# Designing a nanobody against a bacterial four helix bundle protein

Target, a bacterial four helix bundle protein: MQDYHQLDIWNRAMDYAVAVYEFVASLPEQEKYNLASQLRRAVTSAPLNIAEGCGAASNTEFGRFLGYAYRSLKEVVTALELCERLYRSLPPDRMHSLINEGNQISKMTYGLMQKVDPGDHLR

Starting nanobody binder, numbered sequentially along its chain: EVQLVESGGGLVQPGGSLTLSCAASGFTVSDNVMAWYRQAPGKKRELVAFIVRSGKTNYMDSVKGRFTISRDNAKNSVYLQMNSLRAEDTAVYYCAALLRESPTISWGQGTLVTVSS

Co-folded model of the target and the binder:
């Protein structure tokens, strides 16, 4: 597995986490320990797991970490979609951009999972 | 309370060297992914380097071979050794922690590095 591919996915996941952290600062105070907390947790888990996978001893272990990252990204997208429905005053272009980027990174993560461990993904 | 405090920034000539430090409190640096980011004027914040729990390091291409991320578990600190500095390295440098426990990203306040004649 080539390090540059892993680093590219990790870089995008980190940039995405920064963008989501900036976004959650705009949520109402009532979400501080609810949706904002959930979003920060889920979006941080993606680059954390990709990075830990870079240190993995085997492709199977790497694939497991990528699976965790993938599921966390799906959680982020779902939570953003909920924010969009709950808070119609949020800028729609910003919301759509965040949702689209989450889906793009999840596709990249899934593709890498298929390359490193095709037999056991998503369990 | 989780805190990250960067230090070591300053003015340095092209070709020079500088060591940035990041003192962490409220968590253990060796249990988490630690990273350095930078933000140049008018640019988005970009990754510089990271170190994972196992000690494996990764760098952006433009700094590879010139910058070294390291950690000192006894001092609960992370360092960025910057050698062969160039004008394009001028930026505010941020220490970041990807904390496993709650998973969150924590950021320091930044330290300014200016590379100028």
């Amino acid at each position: 597995m080539q390090d540059y591919h892993q680093l590219d996915i990790w870089n995008r996941a980190m940039d995405y986490a920064v963008a989501v952290y900036e976004f959650v600062a705009s949520l109402p105070e009532q979400e501080k320990y609810n949706l904002a907390s959930q979003l920060r947790r889920a979006v941080t888990s993606a680059p954390l797991n990709i990075a830990e996978g870079c240190g993995a001893a085997s492709n199977t272990e790497f694939g497991r970490f990528l699976g965790y990252a993938y599921r966390s990204l799906k959680e982020v997208v779902t939570a953003l979609e909920l924010c969009e429905r709950l808070y119609r005053s949020l800028p729609p272009d910003r919301m759509h951009s965040l949702i689209n980027e989450g889906n793009q990174i999840s596709k990249m993560t899934y593709g890498l999972m298929q390359k490193v461990d095709p037999g056991d993904h998503l369990r | 309370e989780v805190q990250l405090v960067e230090s070591g920034g300053g003015l340095v000539q092209p070709g020079g060297s500088l060591t940035l430090s990041c003192a962490a409190s409220g968590f253990t640096v060796s249990d988490n992914v630690m990273a350095w980011y930078r933000q140049a004027p008018g640019k988005k914040r970009e990754l510089v380097a990271f170190i994972v729990r196992s000690g494996k390091t990764n760098y952006m291409d433009s700094v590879k071979g010139r910058f070294t991320i390291s950690r000192d578990n006894a001092k609960n600190s992370v360092y960025l050794q910057m050698n062969s500095l160039r004008a394009e390295d001028t930026a505010v440098y941020y220490c970041a922690a990807l904390l496993r426990e709650s998973p969150t990203i924590s950021w320091g306040q930044g330290t300014l590095v200016t590379v100028s004649s």

All structures and changes in binding described here are computed predictions, and none has been measured.

## The surface around target W10, M14 and L48

Q: Binder V33 touches target L48, A51 and E52, and binder L98 touches target W10, M14, P47 and L48. What does V33I + L98F do in step 1?

A: It scores below the starting design, which remains the reference, meaning the best design so far. The variant has no reliable placement, so contacts cannot explain the result.

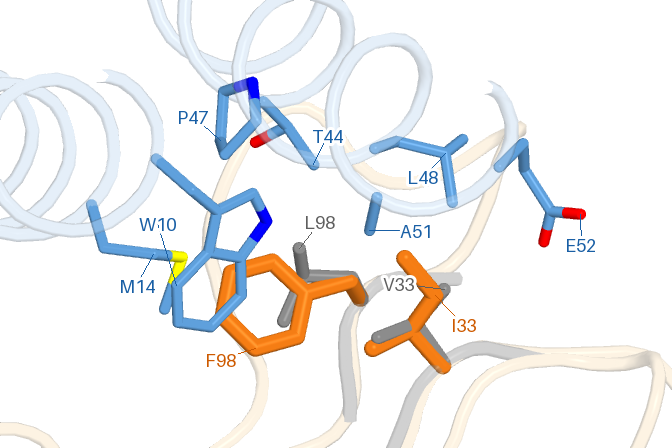
V33I + L98F is overlaid on the earlier pose near target W10, M14 and L48, with old side chains gray, new ones orange and target residues blue. Here and below, any dashes link polar atoms that lie close in one sampled model; the discussion ignores those that don't recur across predictions.

Q: Binder K56 rests against target G55, while binder T104 grazes target Y21 and T44. How does step 2, K56V + T104Y, fare?

A: Predicted binding is weaker. The pose is uncertain, and neither edit can be singled out.

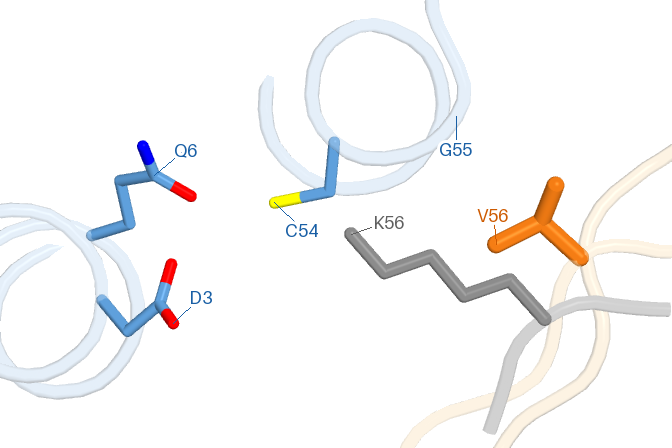
K56V is shown with target D3, Q6, C54 and G55.

Q: Binder F50 meets target L7, W10 and A51, sharing W10 with binder L98. What about F50M + L98Q in step 3?

A: The pair is predicted to be damaging. No dependable pose emerges, but losing a ring and adding a polar amide may suit this hydrophobic patch poorly.

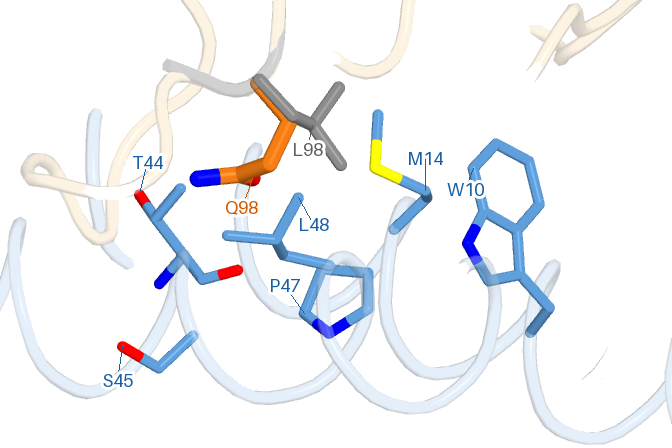
L98Q is overlaid on the earlier pose among target W10, M14, P47 and L48.

Q: Step 4, F50M + S102Y, replaces the same ring and a serine that skims target R41. What happens?

A: This too scores below the reference, without a clear pose. F50M is common to both setbacks and therefore suspect, although it is never tested alone.

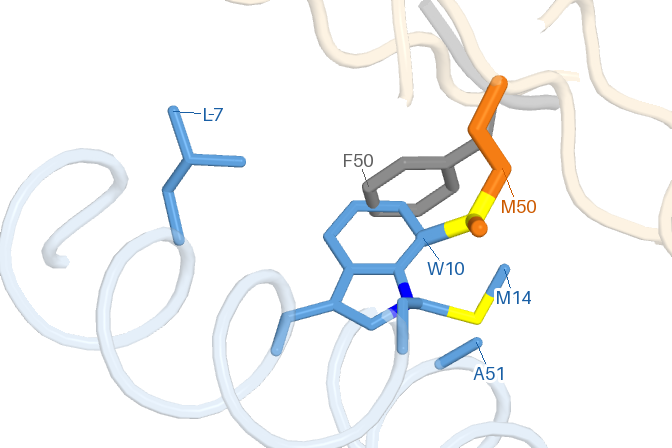
F50M is shown with target L7, W10, M14 and A51.

Q: Binder L98 and R100 both lean on target L48. What follows from L98S + R100G in step 5?

A: The variant is predicted to bind more weakly, so the starting design stays. Its contacts are uncertain, but shrinking both residues plausibly removes cover from the target leucine.

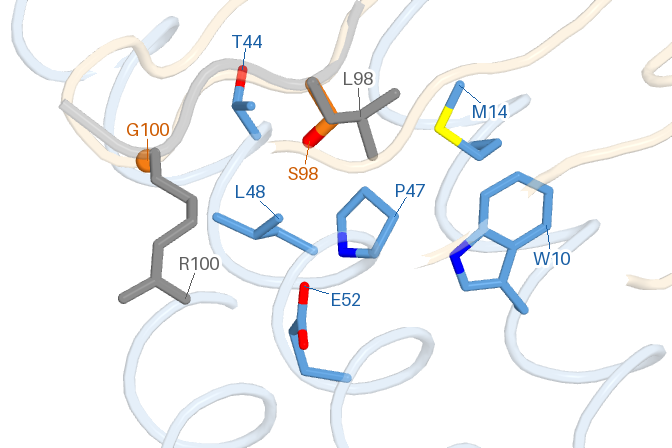
L98S + R100G is overlaid on the earlier pose near target M14, L48 and E52.

## The loops facing target R41 through C54

Q: Binder P103 lies against target R41 and T44, and binder V33 against target L48, A51 and E52. How does step 6, V33I + P103Y, compare?

A: Predicted binding is far stronger, and both edits enter the reference. In a shifted pose, binder I33 touches target M14, L48 and A51, and binder Y103 touches target R41, S45 and L48. Binder Y37 gains a hydrogen bond to the target M14 backbone and contact with target V18, while binder L47 trades target W10 for M14. Binder R53 and R100 lose some packing. The larger side chains may fill the interface better, with tyrosine offering a flat face to arginine and leucine, but the credit is joint.

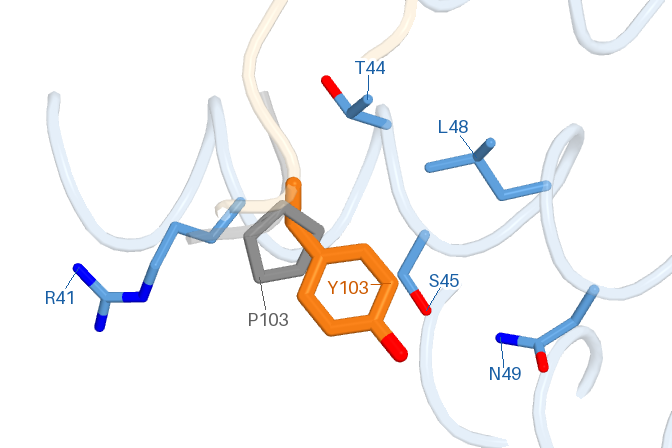
P103Y is shown with target R41, T44, S45 and L48.

Q: Binder I33 spans target M14, L48 and A51, and binder N58 touches target L7 and hydrogen-bonds to target N11. What does step 7, I33L + N58L, bring?

A: It scores far below the new reference. The binder shifts, putting its L33 against target W10 and A51 and its L58 against target D3 and C54. Binder Y37 loses its hydrogen bond. Leucine cannot reproduce asparagine's side-chain bond and branches differently from isoleucine, and either difference could matter.

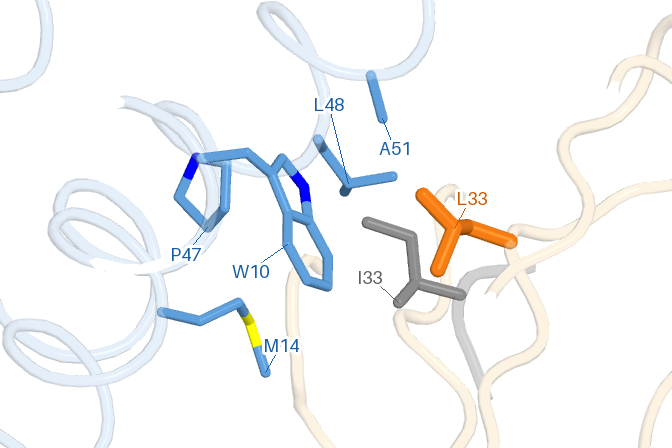
I33L is shown with target W10, M14, L48 and A51.

Q: Binder K56 now only brushes target C54, as binder Y59 does target N11. What is the effect of K56F + Y59H in step 8?

A: It is predicted to be very damaging. Neither new ring holds a contact, and the pose moves, breaking the links from binder I33, Y37 and L47 to target M14. The local contacts do not explain why it moves.

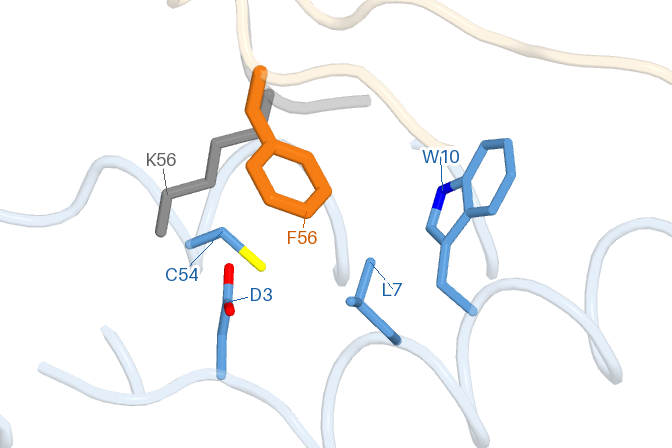
K56F is shown with target D3, L7, W10 and C54.

Q: Binder S102 makes slight contact with target R41, and binder T104 with target Y21 and T44. Where does S102Q + T104L rank in step 9?

A: It scores far below the reference. Binder Q102 finds no lasting partner and L104 stays marginal. The pose shifts, and binder Y37 loses its hydrogen bond and its contact with target V18. An altered loop shape may be responsible.

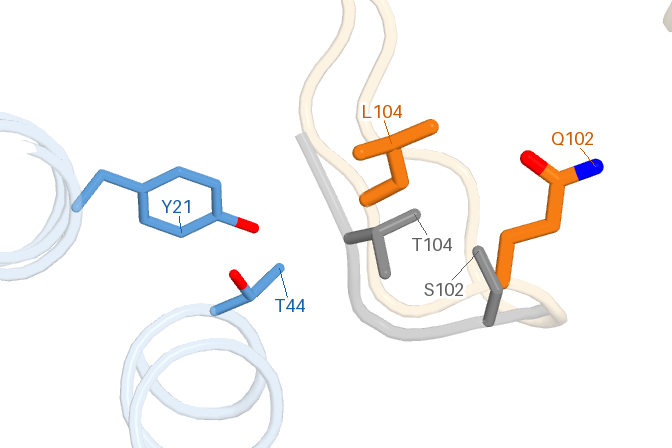
S102Q + T104L is shown with target Y21 and T44.

Q: Step 10, S102R + Y103L, changes that serine and the tyrosine covering target R41, S45 and L48. What results?

A: Predicted binding is much weaker. Binder L103 keeps target R41 and S45 but misses L48, binder R102 hardly reaches target R41, and the pose slips. Leucine may offer too little reach, and neighbouring arginines may repel.

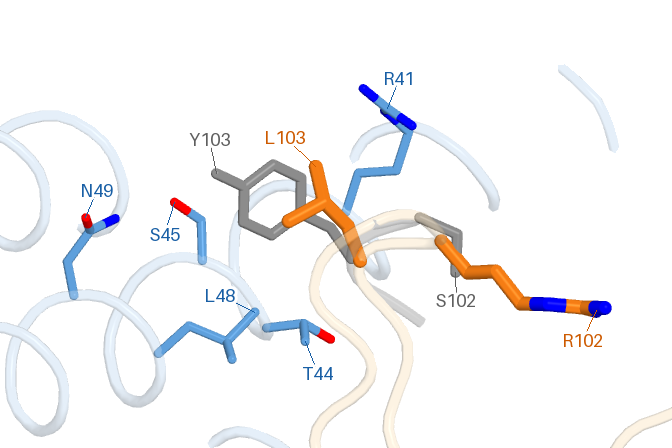
S102R + Y103L is shown with target R41, S45 and L48.

## Target M14 and its surroundings

Q: Binder F50 contacts target W10 and M14, and binder L98 contacts target M14, T44, P47 and L48. How does step 11, F50P + L98S, turn out?

A: The variant is predicted to bind far more weakly and cannot be placed reliably. It probably loses central hydrophobic packing, and proline may also distort the binder's strand.

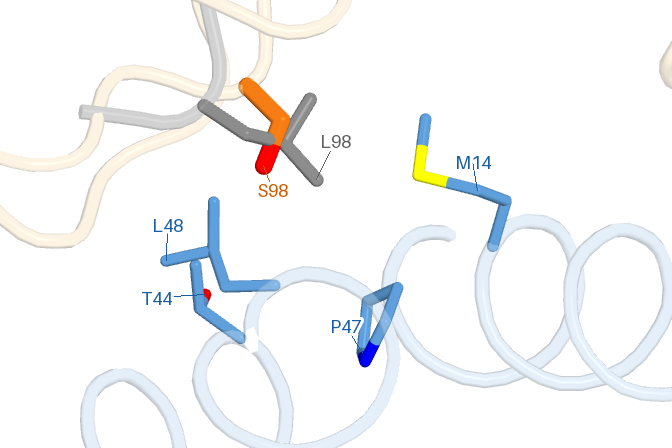
L98S is shown with target M14, T44, P47 and L48.

Q: Binder T57 has no consistent partner, while binder Y103 meets target R41, S45 and L48. What does T57A + Y103P do in step 12?

A: It is predicted to be highly damaging, and the pose is unresolved. The return to proline suggests that I33 needs the tyrosine alongside it, though T57A clouds the comparison.

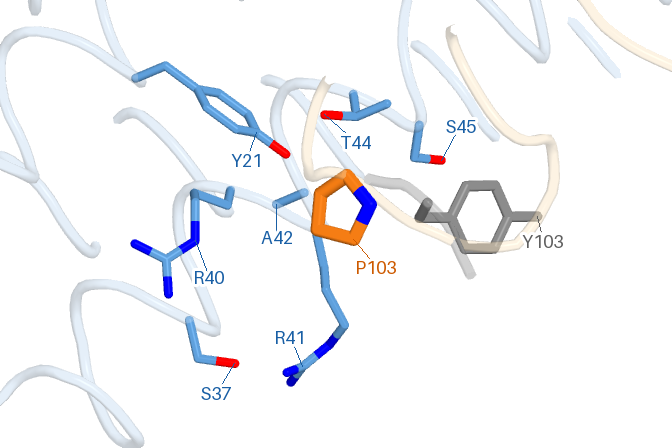
Y103P is overlaid on the earlier pose near target R41, T44 and S45.

Q: Binder I33 touches target M14, L48 and A51. Binder I105 touches target A17 and Y21, with a backbone hydrogen bond to the latter. What about I33V + I105V in step 13?

A: Predicted binding is far weaker. The pose changes, leaving binder V33 on target A51 and binder V105 on target M14, and binder Y37 loses its hydrogen bond. Each valine is just one carbon smaller, which suggests that reach matters at one or both sites.

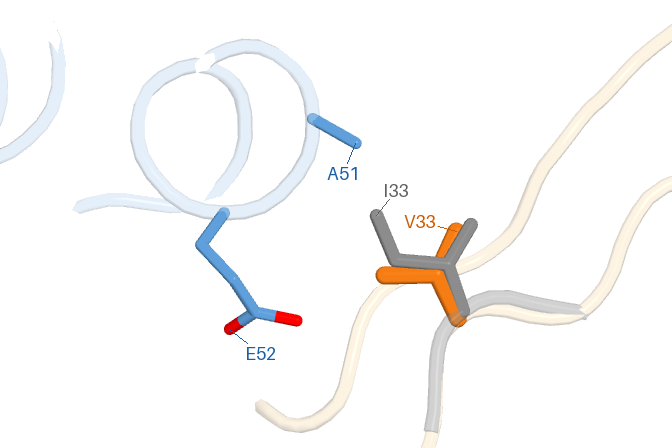
I33V is shown near target A51 and E52, with the old binder overlaid on the new pose.

Q: Binder V52 touches target W10 and A51, and binder L98 touches target M14, T44, P47 and L48. How does step 14, V52A + L98F, fare?

A: It is predicted to be advantageous, and both edits join the reference. Binder A52 keeps target W10, while binder F98 meets target M14, A17, P47 and L48. The ring may fill this nonpolar patch more fully, though V52A could contribute. L98F was also in the unsuccessful step 1, so its value may depend on binder Y103 or A52.

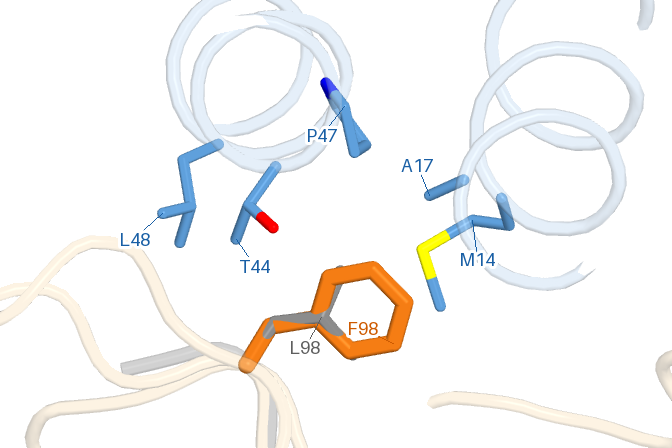
L98F is shown with target M14, A17, P47 and L48.

Q: Binder R53 forms a salt bridge with target E52, and binder F98 occupies the patch just described. What comes of R53Y + F98W in step 15?

A: The pair scores far below the updated reference. Binder Y53 touches target A51 and E52 but has no charge to pair. Binder W98 meets target M14, A17, T44 and P47, while binder I33 loses target M14 and binder I105 loses target A17. Crowding, the missing salt bridge or both may be to blame.

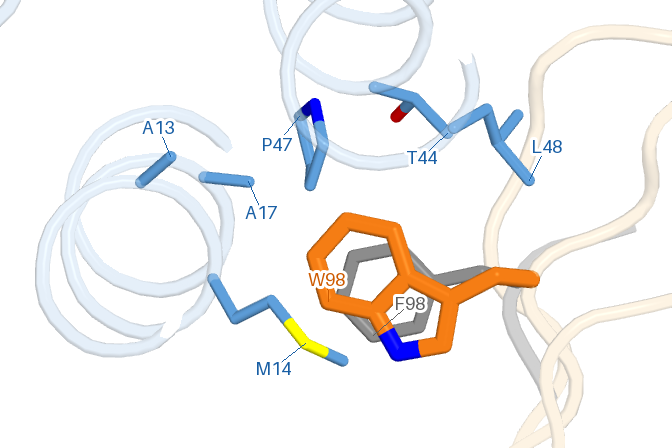
F98W is shown with target M14, A17, T44 and P47.

Q: Binder A35 lightly contacts target M14, and binder Y103 lies along target R41, S45 and L48. What does step 16, A35V + Y103T, do?

A: Predicted binding is much weaker, with no trustworthy pose. Threonine probably cannot span the tyrosine's site, and valine may crowd the centre.

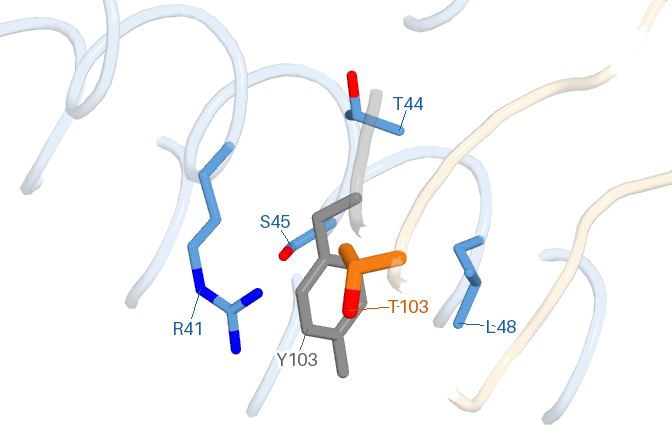
Y103T is shown with target R41, T44, S45 and L48.

Q: Binder N58 touches target L7 and hydrogen-bonds to target N11, while binder F98 meets target M14, A17, P47 and L48. How does N58Q + F98M compare in step 17?

A: It is predicted to be very damaging, and its placement is uncertain. The longer amide may misalign the hydrogen bond, and flexible methionine may fit less snugly than the ring.

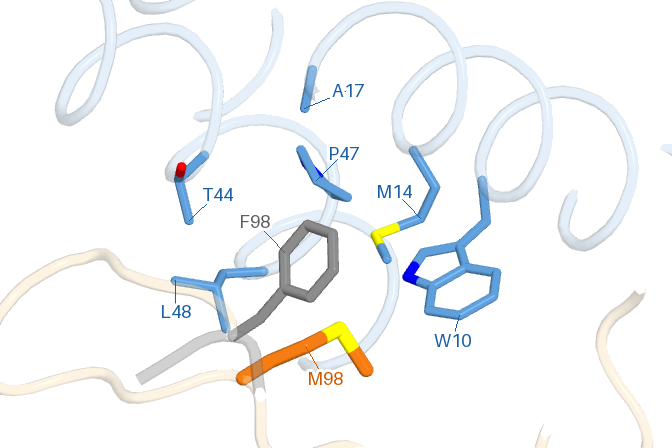
F98M is shown with target M14, A17, P47 and L48.

## The whole interface

The best design carries V33I + V52A + L98F + P103Y and is predicted, with a confidently modelled interface, to bind far more tightly than the start.

Final sequence: EVQLVESGGGLVQPGGSLTLSCAASGFTVSDNIMAWYRQAPGKKRELVAFIARSGKTNYMDSVKGRFTISRDNAKNSVYLQMNSLRAEDTAVYYCAAFLRESYTISWGQGTLVTVSS

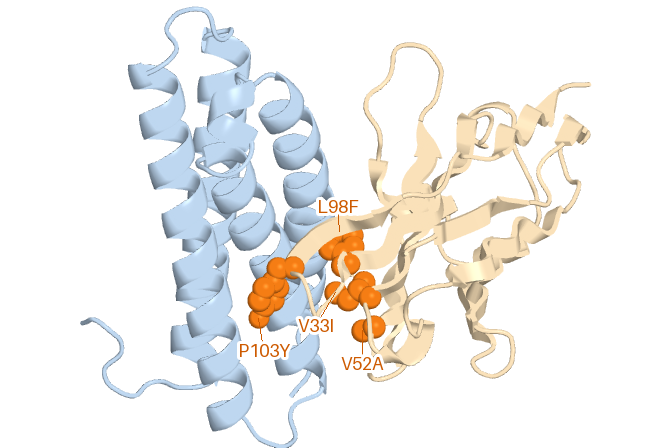
The final complex shows the target in pale blue and the binder in pale orange, with side chains that differ from the start as orange spheres.

The predictions favor closely fitted hydrophobic cover over target W10, M14, A17 and L48, supplied by binder I33, F50, F98 and I105, with a small A52 accommodated alongside. They also favor tyrosine at binder position 103, reaching from target R41 to L48.

Polar links surround this core. Binder Y37 hydrogen-bonds to the target M14 backbone, binder N58 to target N11, and the binder I105 backbone to target Y21. Binder R53 and R100 form salt bridges with target E52.

The predictions argue against polar residues or tryptophan at binder position 98, smaller residues at 103, and giving up binder F50, R53 or N58. Bulkier residues at the binder's lightly engaged positions 102 and 104 also accompany weaker predicted binding. Because every edit was tested in a pair, these preferences for single positions remain inferences.